The target was the phenylacetic acid degradation protein PaaJ: MTDTQSNQPALAQIWEWLDAVPDPEIPVISLVDLGIVRNVEWGDDRLIVTLTPTYSGCPATSVIRLDVETALAAHGIERVEIKTQIAPPWTTDWLSDKGRARLEEYGIAPPSPAGGPDHCPRCGSPDVTRVSQFGSTPCKAHWRCTSCLEPFDYFKCI

The starting nanobody, numbered sequentially like the target, was: QWQLVESGGGLVQAGGSLRLSCTASGFTGIIRSMGWYRQTAGNEREWVALIDDDLDTEYADSVKGRFTISRDNAKNTVYLQMNSLKPEDTAVYYCTASVEFAFGFSARYWGQGTPVTVSS

Modelled complex:
Amino acid sequence: MTDTQSNQPALAQIWEWLDAVPDPEIPVISLVDLGIVRNVEWGDDRLIVTLTPTYSGCPATSVIRLDVETALAAHGIERVEIKTQIAPPWTTDWLSDKGRARLEEYGIAPPSPAGGPDHCPRCGSPDVTRVSQFGSTPCKAHWRCTSCLEPFDYFKCI
Amino acid sequence: QWQLVESGGGLVQAGGSLRLSCTASGFTGIIRSMGWYRQTAGNEREWVALIDDDLDTEYADSVKGRFTISRDNAKNTVYLQMNSLKPEDTAVYYCTASVEFAFGFSARYWGQGTPVTVSS
Repeated sequence: MTDTQSNQPALAQIWEWLDAVPDPEIPVISLVDLGIVRNVEWGDDRLIVTLTPTYSGCPATSVIRLDVETALAAHGIERVEIKTQIAPPWTTDWLSDKGRARLEEYGIAPPSPAGGPDHCPRCGSPDVTRVSQFGSTPCKAHWRCTSCLEPFDYFKCI
Repeated sequence: QWQLVESGGGLVQAGGSLRLSCTASGFTGIIRSMGWYRQTAGNEREWVALIDDDLDTEYADSVKGRFTISRDNAKNTVYLQMNSLKPEDTAVYYCTASVEFAFGFSARYWGQGTPVTVSS
């Protein structure tokens, strides 16, 4: 049994430090606000950080691990184990309210449900139509607002 | 920081041609589509042409047969060849890019615009 618990930073402090780590692709939102950080806990001799992957085999996952390790090392935490939570998969329900507000402020749309876009992302009109067939990418379709005539892409990657 | 840098606008006589270009740089996501819009004074912005990363193209009816969009994916550059120009084509032409991020997040970005004037 270790009696050094009082020398370990509180988990609330660890969460605050991780909240300063931006997503490498969407740097206006933190890994915490995006819902990538699933859990933080002290083990016997190391901090354990649980992350959800962004994609299977995605290079950004390696960057995220490095950024987390770097941020924690900068605060004196050098013994870190990073676990990957493959299930359940990431969901938009894990976005924080702060994260949602930041994404909206910067015009970044979350992934839409499988049923297609409900509204034009520019003018808010519900009068949208599919302009063309899917490109060669299975998660892409081209749409157009029939009110402001703005084309927009609808992306859902699995 | 991301940029969309347009060039090629100017003054041209009716029946003439211009070639616009726009280079994208500094984006952290994947540029899935690029395209052109235009805007005349007192009017809403009008879609002109779109090209995706598979080089599939779409055009507004008003420019079909006269305008050709193309893309160099290696340079993240889109081109608009505008032939048989009419005074009605006079507008500020805006480059646009649609970018996809992790988990399917997306955003659309706009250039500052390049003016085109077609004199009769």

All structures and effects described here were predicted by computer rather than measured.

The first variant carried Phe105Asn in CDR3, and computed binding fell sharply. The phenylalanine had nestled among the target's Ile26, Leu34, Trp90 and neighbouring nonpolar residues. With asparagine, the nanobody could not be placed reliably, probably because a small polar amide cannot fill this hydrophobic pocket.

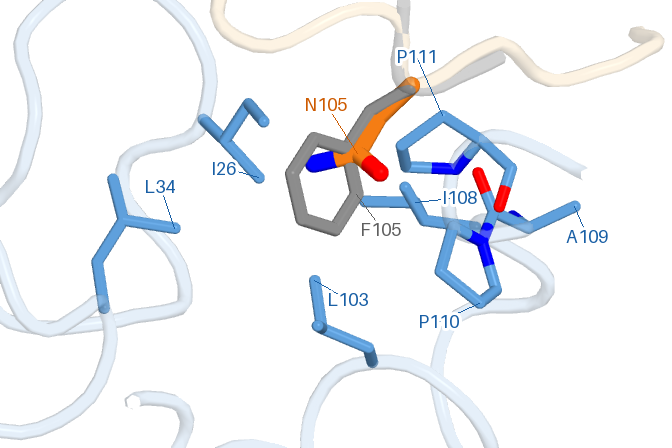
Phe105Asn overlaid on the earlier pose, with the old side chain gray, the new one orange, and target residues including Ile26, Leu34 and Ile108 blue. The close-ups each come from a single predicted structure, whose polar contacts are dashed; only those that persist from model to model count as bonds in the text.

Phe103Leu, also in CDR3, raised computed binding. The ring had touched the target's Leu34, Ile36, Pro53, Thr54 and Trp90, whereas leucine kept only Trp90. A salt bridge appeared between framework Glu44 and target Arg144, but the local contacts did not explain the gain. This variant became the parent sequence.

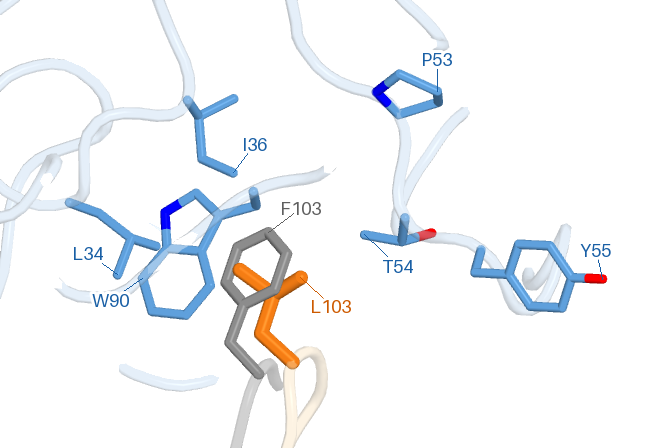
Phe103Leu beside target Leu34, Ile36, Pro53, Thr54 and Trp90.

In CDR1, Arg32Tyr was expected to hurt. Arginine had rested against target Phe155, while tyrosine reached Phe134 and Lys140 and hydrogen bonded to Asp153. The binder's Ser33 lost its own bond to that aspartate and binder Asp54 lost its salt bridge to target Lys140, suggesting that the new contacts displaced more useful ones.

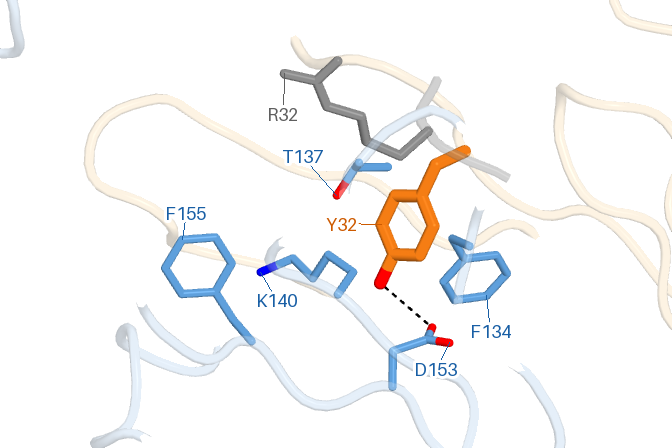
Arg32Tyr with target Phe134, Lys140, Asp153 and Phe155.

Computed binding went down with Ser98Arg in CDR3. Serine had hydrogen bonded to target Asp153. The much longer arginine paired with target Asp118 instead, the nanobody shifted, and its Ser33 also let go of Asp153. The new salt bridge apparently could not repay that disruption.

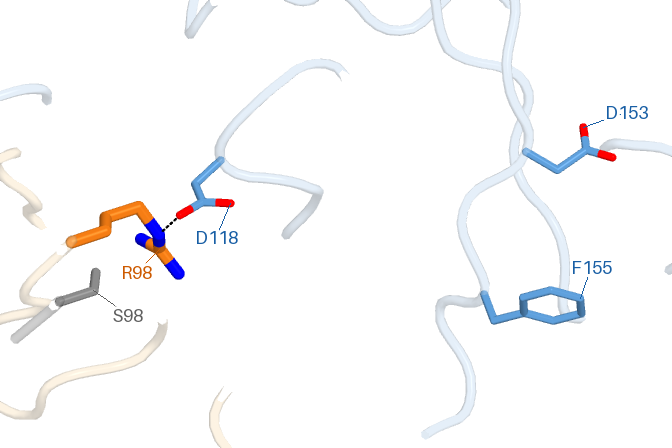
Ser98Arg with target Asp118, Asp153 and Phe155.

Glu100Asp left computed binding essentially unchanged. This CDR3 glutamate had only grazed target Phe155 and Lys156, and the shorter aspartate made no lasting contact, so there was probably little to lose. The parent sequence kept Glu100.

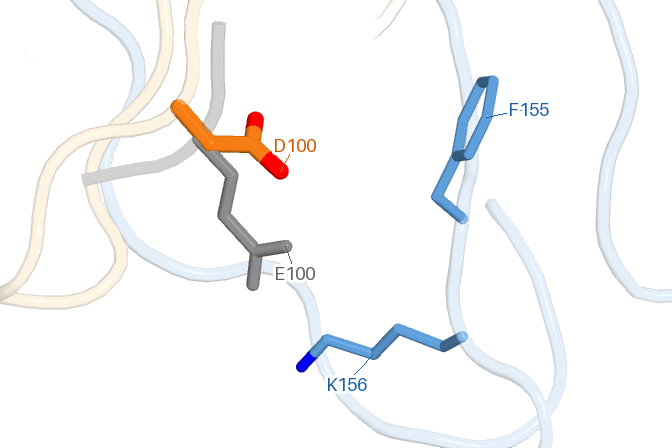
Glu100Asp near target Phe155 and Lys156.

The CDR1 mutation Ser33Arg was expected to hurt badly. Serine had formed a hydrogen bond with target Asp153, and the variant had no dependable binding pose. Although arginine complements aspartate in charge, it probably needed more room than this site offered.

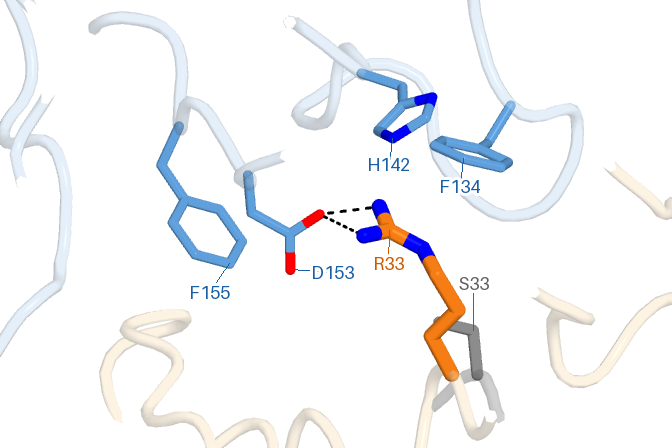
Ser33Arg with target Phe134, His142, Asp153 and Phe155.

A CDR2 variant combined Asp52Ile, Thr57Trp and Glu58Val, and computed binding dropped. Isoleucine still touched target Phe134 but could not replace the aspartate's salt bridge to Lys140. Valine gave up the contact with target Ser132, and position 57 engaged the target neither before nor after. Lost polar contacts were a plausible cause, though no mutation was tested alone.

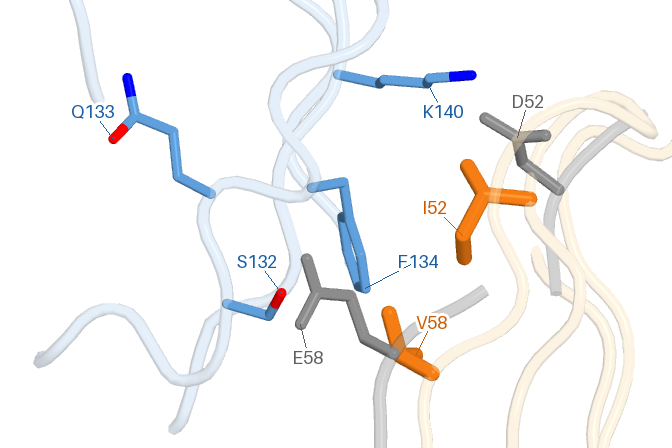
Asp52Ile and Glu58Val with target Ser132, Gln133, Phe134 and Lys140.

With Ala102His in CDR3, computed binding went up. Alanine had offered only a backbone hydrogen bond to target Glu25. Histidine preserved it, added a hydrogen bond to target Asp23, and lay against Glu25, Thr54 and Ala60. Its polar ring seemed well suited to this acidic patch, and the mutation joined the parent sequence.

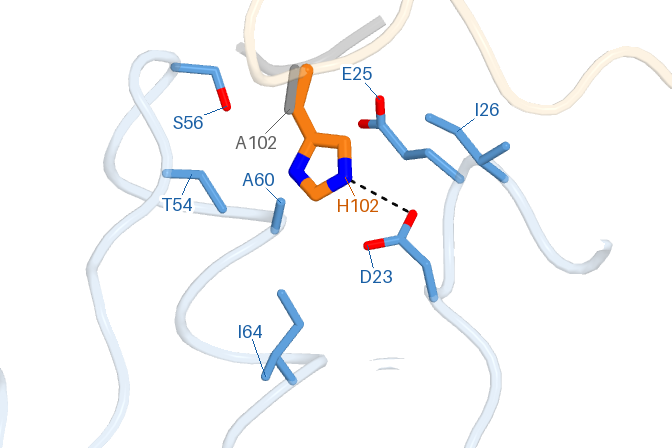
Ala102His with target Asp23, Glu25, Thr54 and Ala60.

Together, Thr57Pro, Glu58Asp and Arg108Phe were expected to help. In CDR2, Asp58 hydrogen bonded to target Ser132, which glutamate had merely brushed, while Pro57 made no stable contact. In CDR3, Phe108 lay against target His142 and Pro151, giving up the arginine's hydrogen bond to His142 and salt bridge to Asp153. The credit could not be divided, and all three were carried forward.

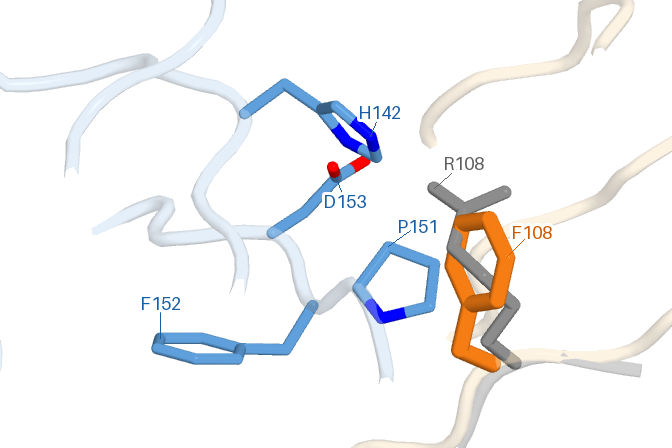
Arg108Phe with target His142, Pro151, Phe152 and Asp153.

The CDR3 combination His102Leu, Gly104Phe and Phe108Gln sent computed binding far down. No reliable pose emerged. Leucine could not make the histidine's hydrogen bond to target Asp23, glutamine removed the ring beside target His142 and Pro151, and replacing glycine may have crowded the loop. Any of these could have contributed.

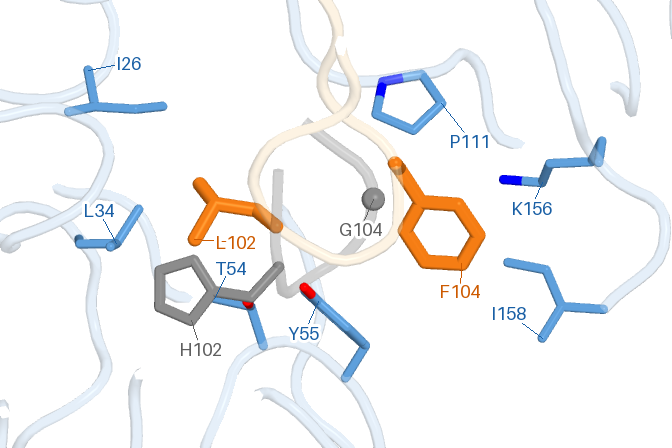
His102Leu and Gly104Phe with target residues including Leu34, Thr54 and Pro111.

Asp58Glu, His102Tyr and Ser106Thr jointly lowered computed binding. Tyrosine retained the hydrogen bonds to target Asp23 and Glu25, and threonine retained the backbone bond to target Ala109. However, Glu58 no longer hydrogen bonded to target Ser132, and the binder's Leu103 lost touch with target Leu34. These losses may have outweighed added contacts, such as those to target Phe155.

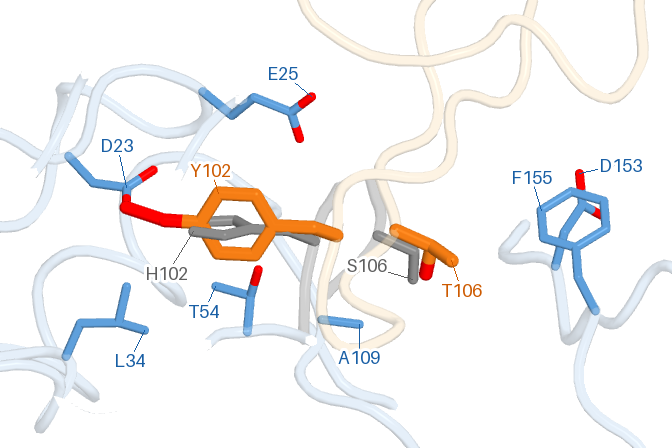
His102Tyr and Ser106Thr with target Asp23, Glu25, Ala109 and Phe155.

A variant with Ser98His, Phe105Tyr and Ser106Leu was expected to hurt severely. The nanobody moved: His98 lost the serine's bond to target Asp153, Tyr105 left much of the hydrophobic pocket and bonded to that aspartate, and the backbone at position 106 switched from target Ala109 to Tyr154. A hydroxyl may be unwelcome in the pocket, but its effect was not isolated.

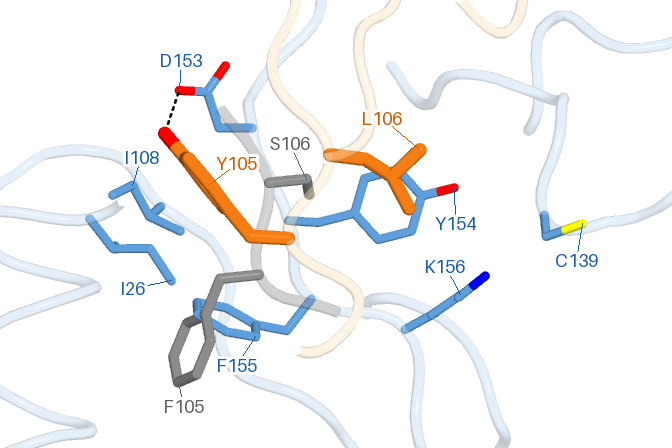
Phe105Tyr and Ser106Leu with target Ile26, Ile108, Asp153 and Tyr154.

The reversion Leu103Phe made no appreciable difference to computed binding. In this parent sequence, leucine already reached target Leu34, Thr54 and Trp90. Phenylalanine added Ile36 and Pro53, while binder His102 lost contact with target Ala60. Leucine was kept, although its earlier advantage seemed to depend on the surrounding sequence.

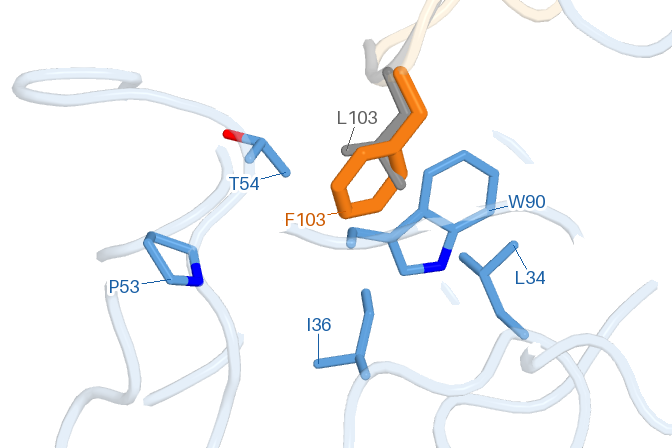
Leu103Phe with target Leu34, Ile36, Pro53, Thr54 and Trp90.

When Leu50Arg, Asp54Phe and Gly104Asp were combined, computed binding declined. In CDR2, Arg50 gave up the leucine's contacts with target Phe134 and His142, and Phe54 lost the salt bridge to target Lys140. In CDR3, Asp104 gained a hydrogen bond to target Tyr55, which apparently did not compensate.

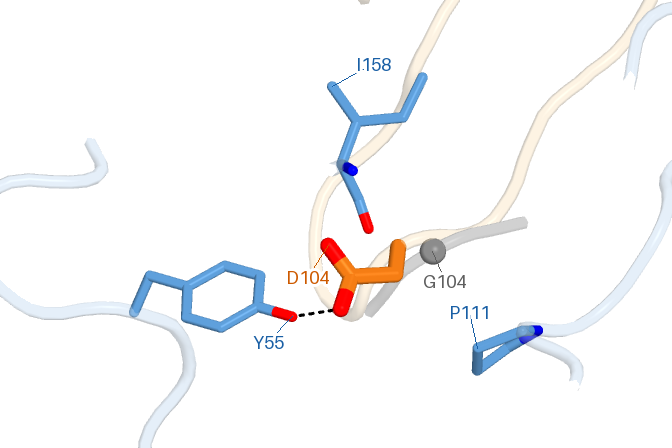
Gly104Asp with target Tyr55, Pro111 and Ile158.

Phe101Ile in CDR3 brought a large drop in computed binding. The ring had lain across target Glu25, Ile26 and Ile108. Isoleucine touched Ile108 and Pro121 in a shifted pose, and binder Thr28 lost its hold on target Glu25. Hydrophobicity alone seemed insufficient without the ring's size and flat shape.

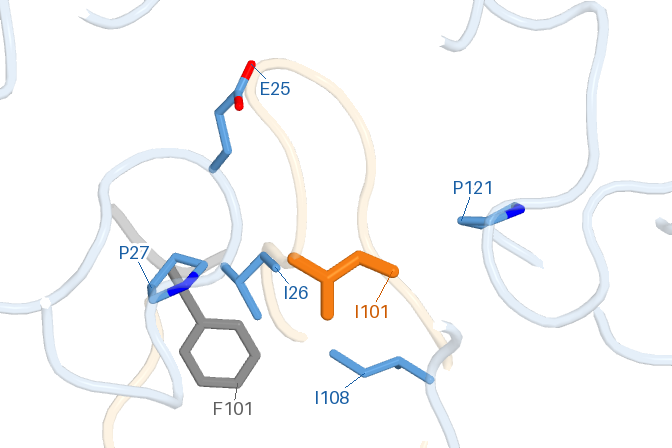
Phe101Ile, with the earlier binder overlaid on the new pose, near target Glu25, Ile26, Ile108 and Pro121.

Computed binding held level with Ser98Asn, Leu103Phe and Phe108Arg. Asparagine touched target Asp153 without the serine's hydrogen bond, Arg108 restored a salt bridge to that residue, and Phe103 again reached target Ile36 and Pro53. Gains and losses may have cancelled, and the parent sequence stayed as it was.

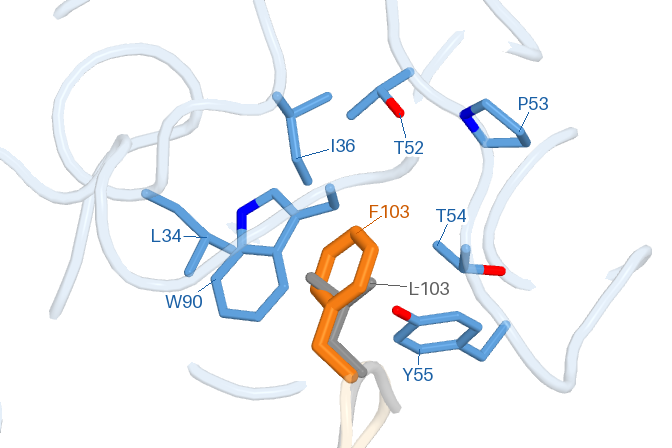
Leu103Phe among target residues including Leu34, Ile36, Pro53 and Trp90.

Arg32Ser in CDR1 was expected neither to help nor to hurt. Serine still touched target Phe155. Elsewhere, binder Trp110 gained a hydrogen bond to target Glu150, and binder Asp54 lost its salt bridge. Unlike tyrosine, serine spared the bond between the neighbouring Ser33 and target Asp153, perhaps explaining why it was tolerated. It was not adopted.

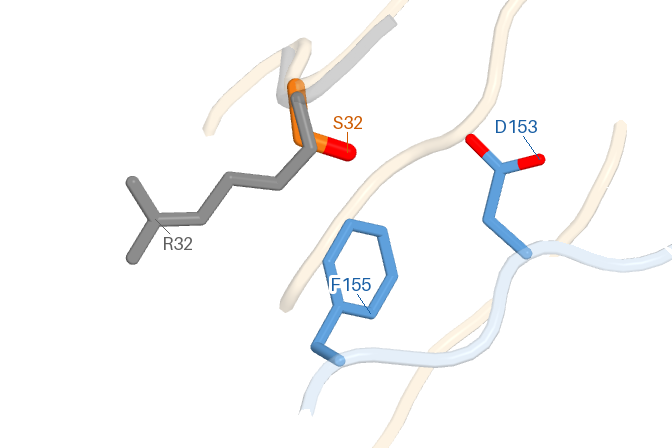
Arg32Ser with target Asp153 and Phe155.

The best design carried Thr57Pro, Glu58Asp, Ala102His, Phe103Leu and Arg108Phe, and its computed binding was far above that of the starting nanobody. Its sequence was: QWQLVESGGGLVQAGGSLRLSCTASGFTGIIRSMGWYRQTAGNEREWVALIDDDLDPDYADSVKGRFTISRDNAKNTVYLQMNSLKPEDTAVYYCTASVEFHLGFSAFYWGQGTPVTVSS

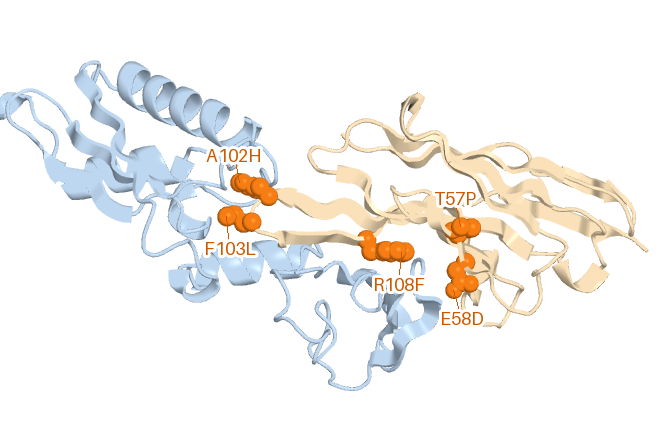
The final complex, with the target pale blue, the binder pale orange and the mutated side chains as orange spheres.

Overall, the predictions favored a binder anchored through CDR3, with Phe105 in the target's hydrophobic pocket and Phe101 against target Ile26 and Ile108. Histidine at binder position 102 suited the acidic patch at target Asp23 and Glu25, while position 103 accepted leucine or phenylalanine in the final background. Small hydrogen-bonding serines at binder positions 33 and 98 suited target Asp153.

With less certainty, because the mutations came in groups, the predictions also favored the binder's Leu50 against target Phe134, its Asp52 and Asp54 near target Lys140, its Asp58 at target Ser132, and its Phe108 beside target His142 and Pro151. They argued against arginine at binder positions 33 and 98, tyrosine at 32, removing the rings at 101 and 105, and trading CDR2's acidic side chains for hydrophobic ones.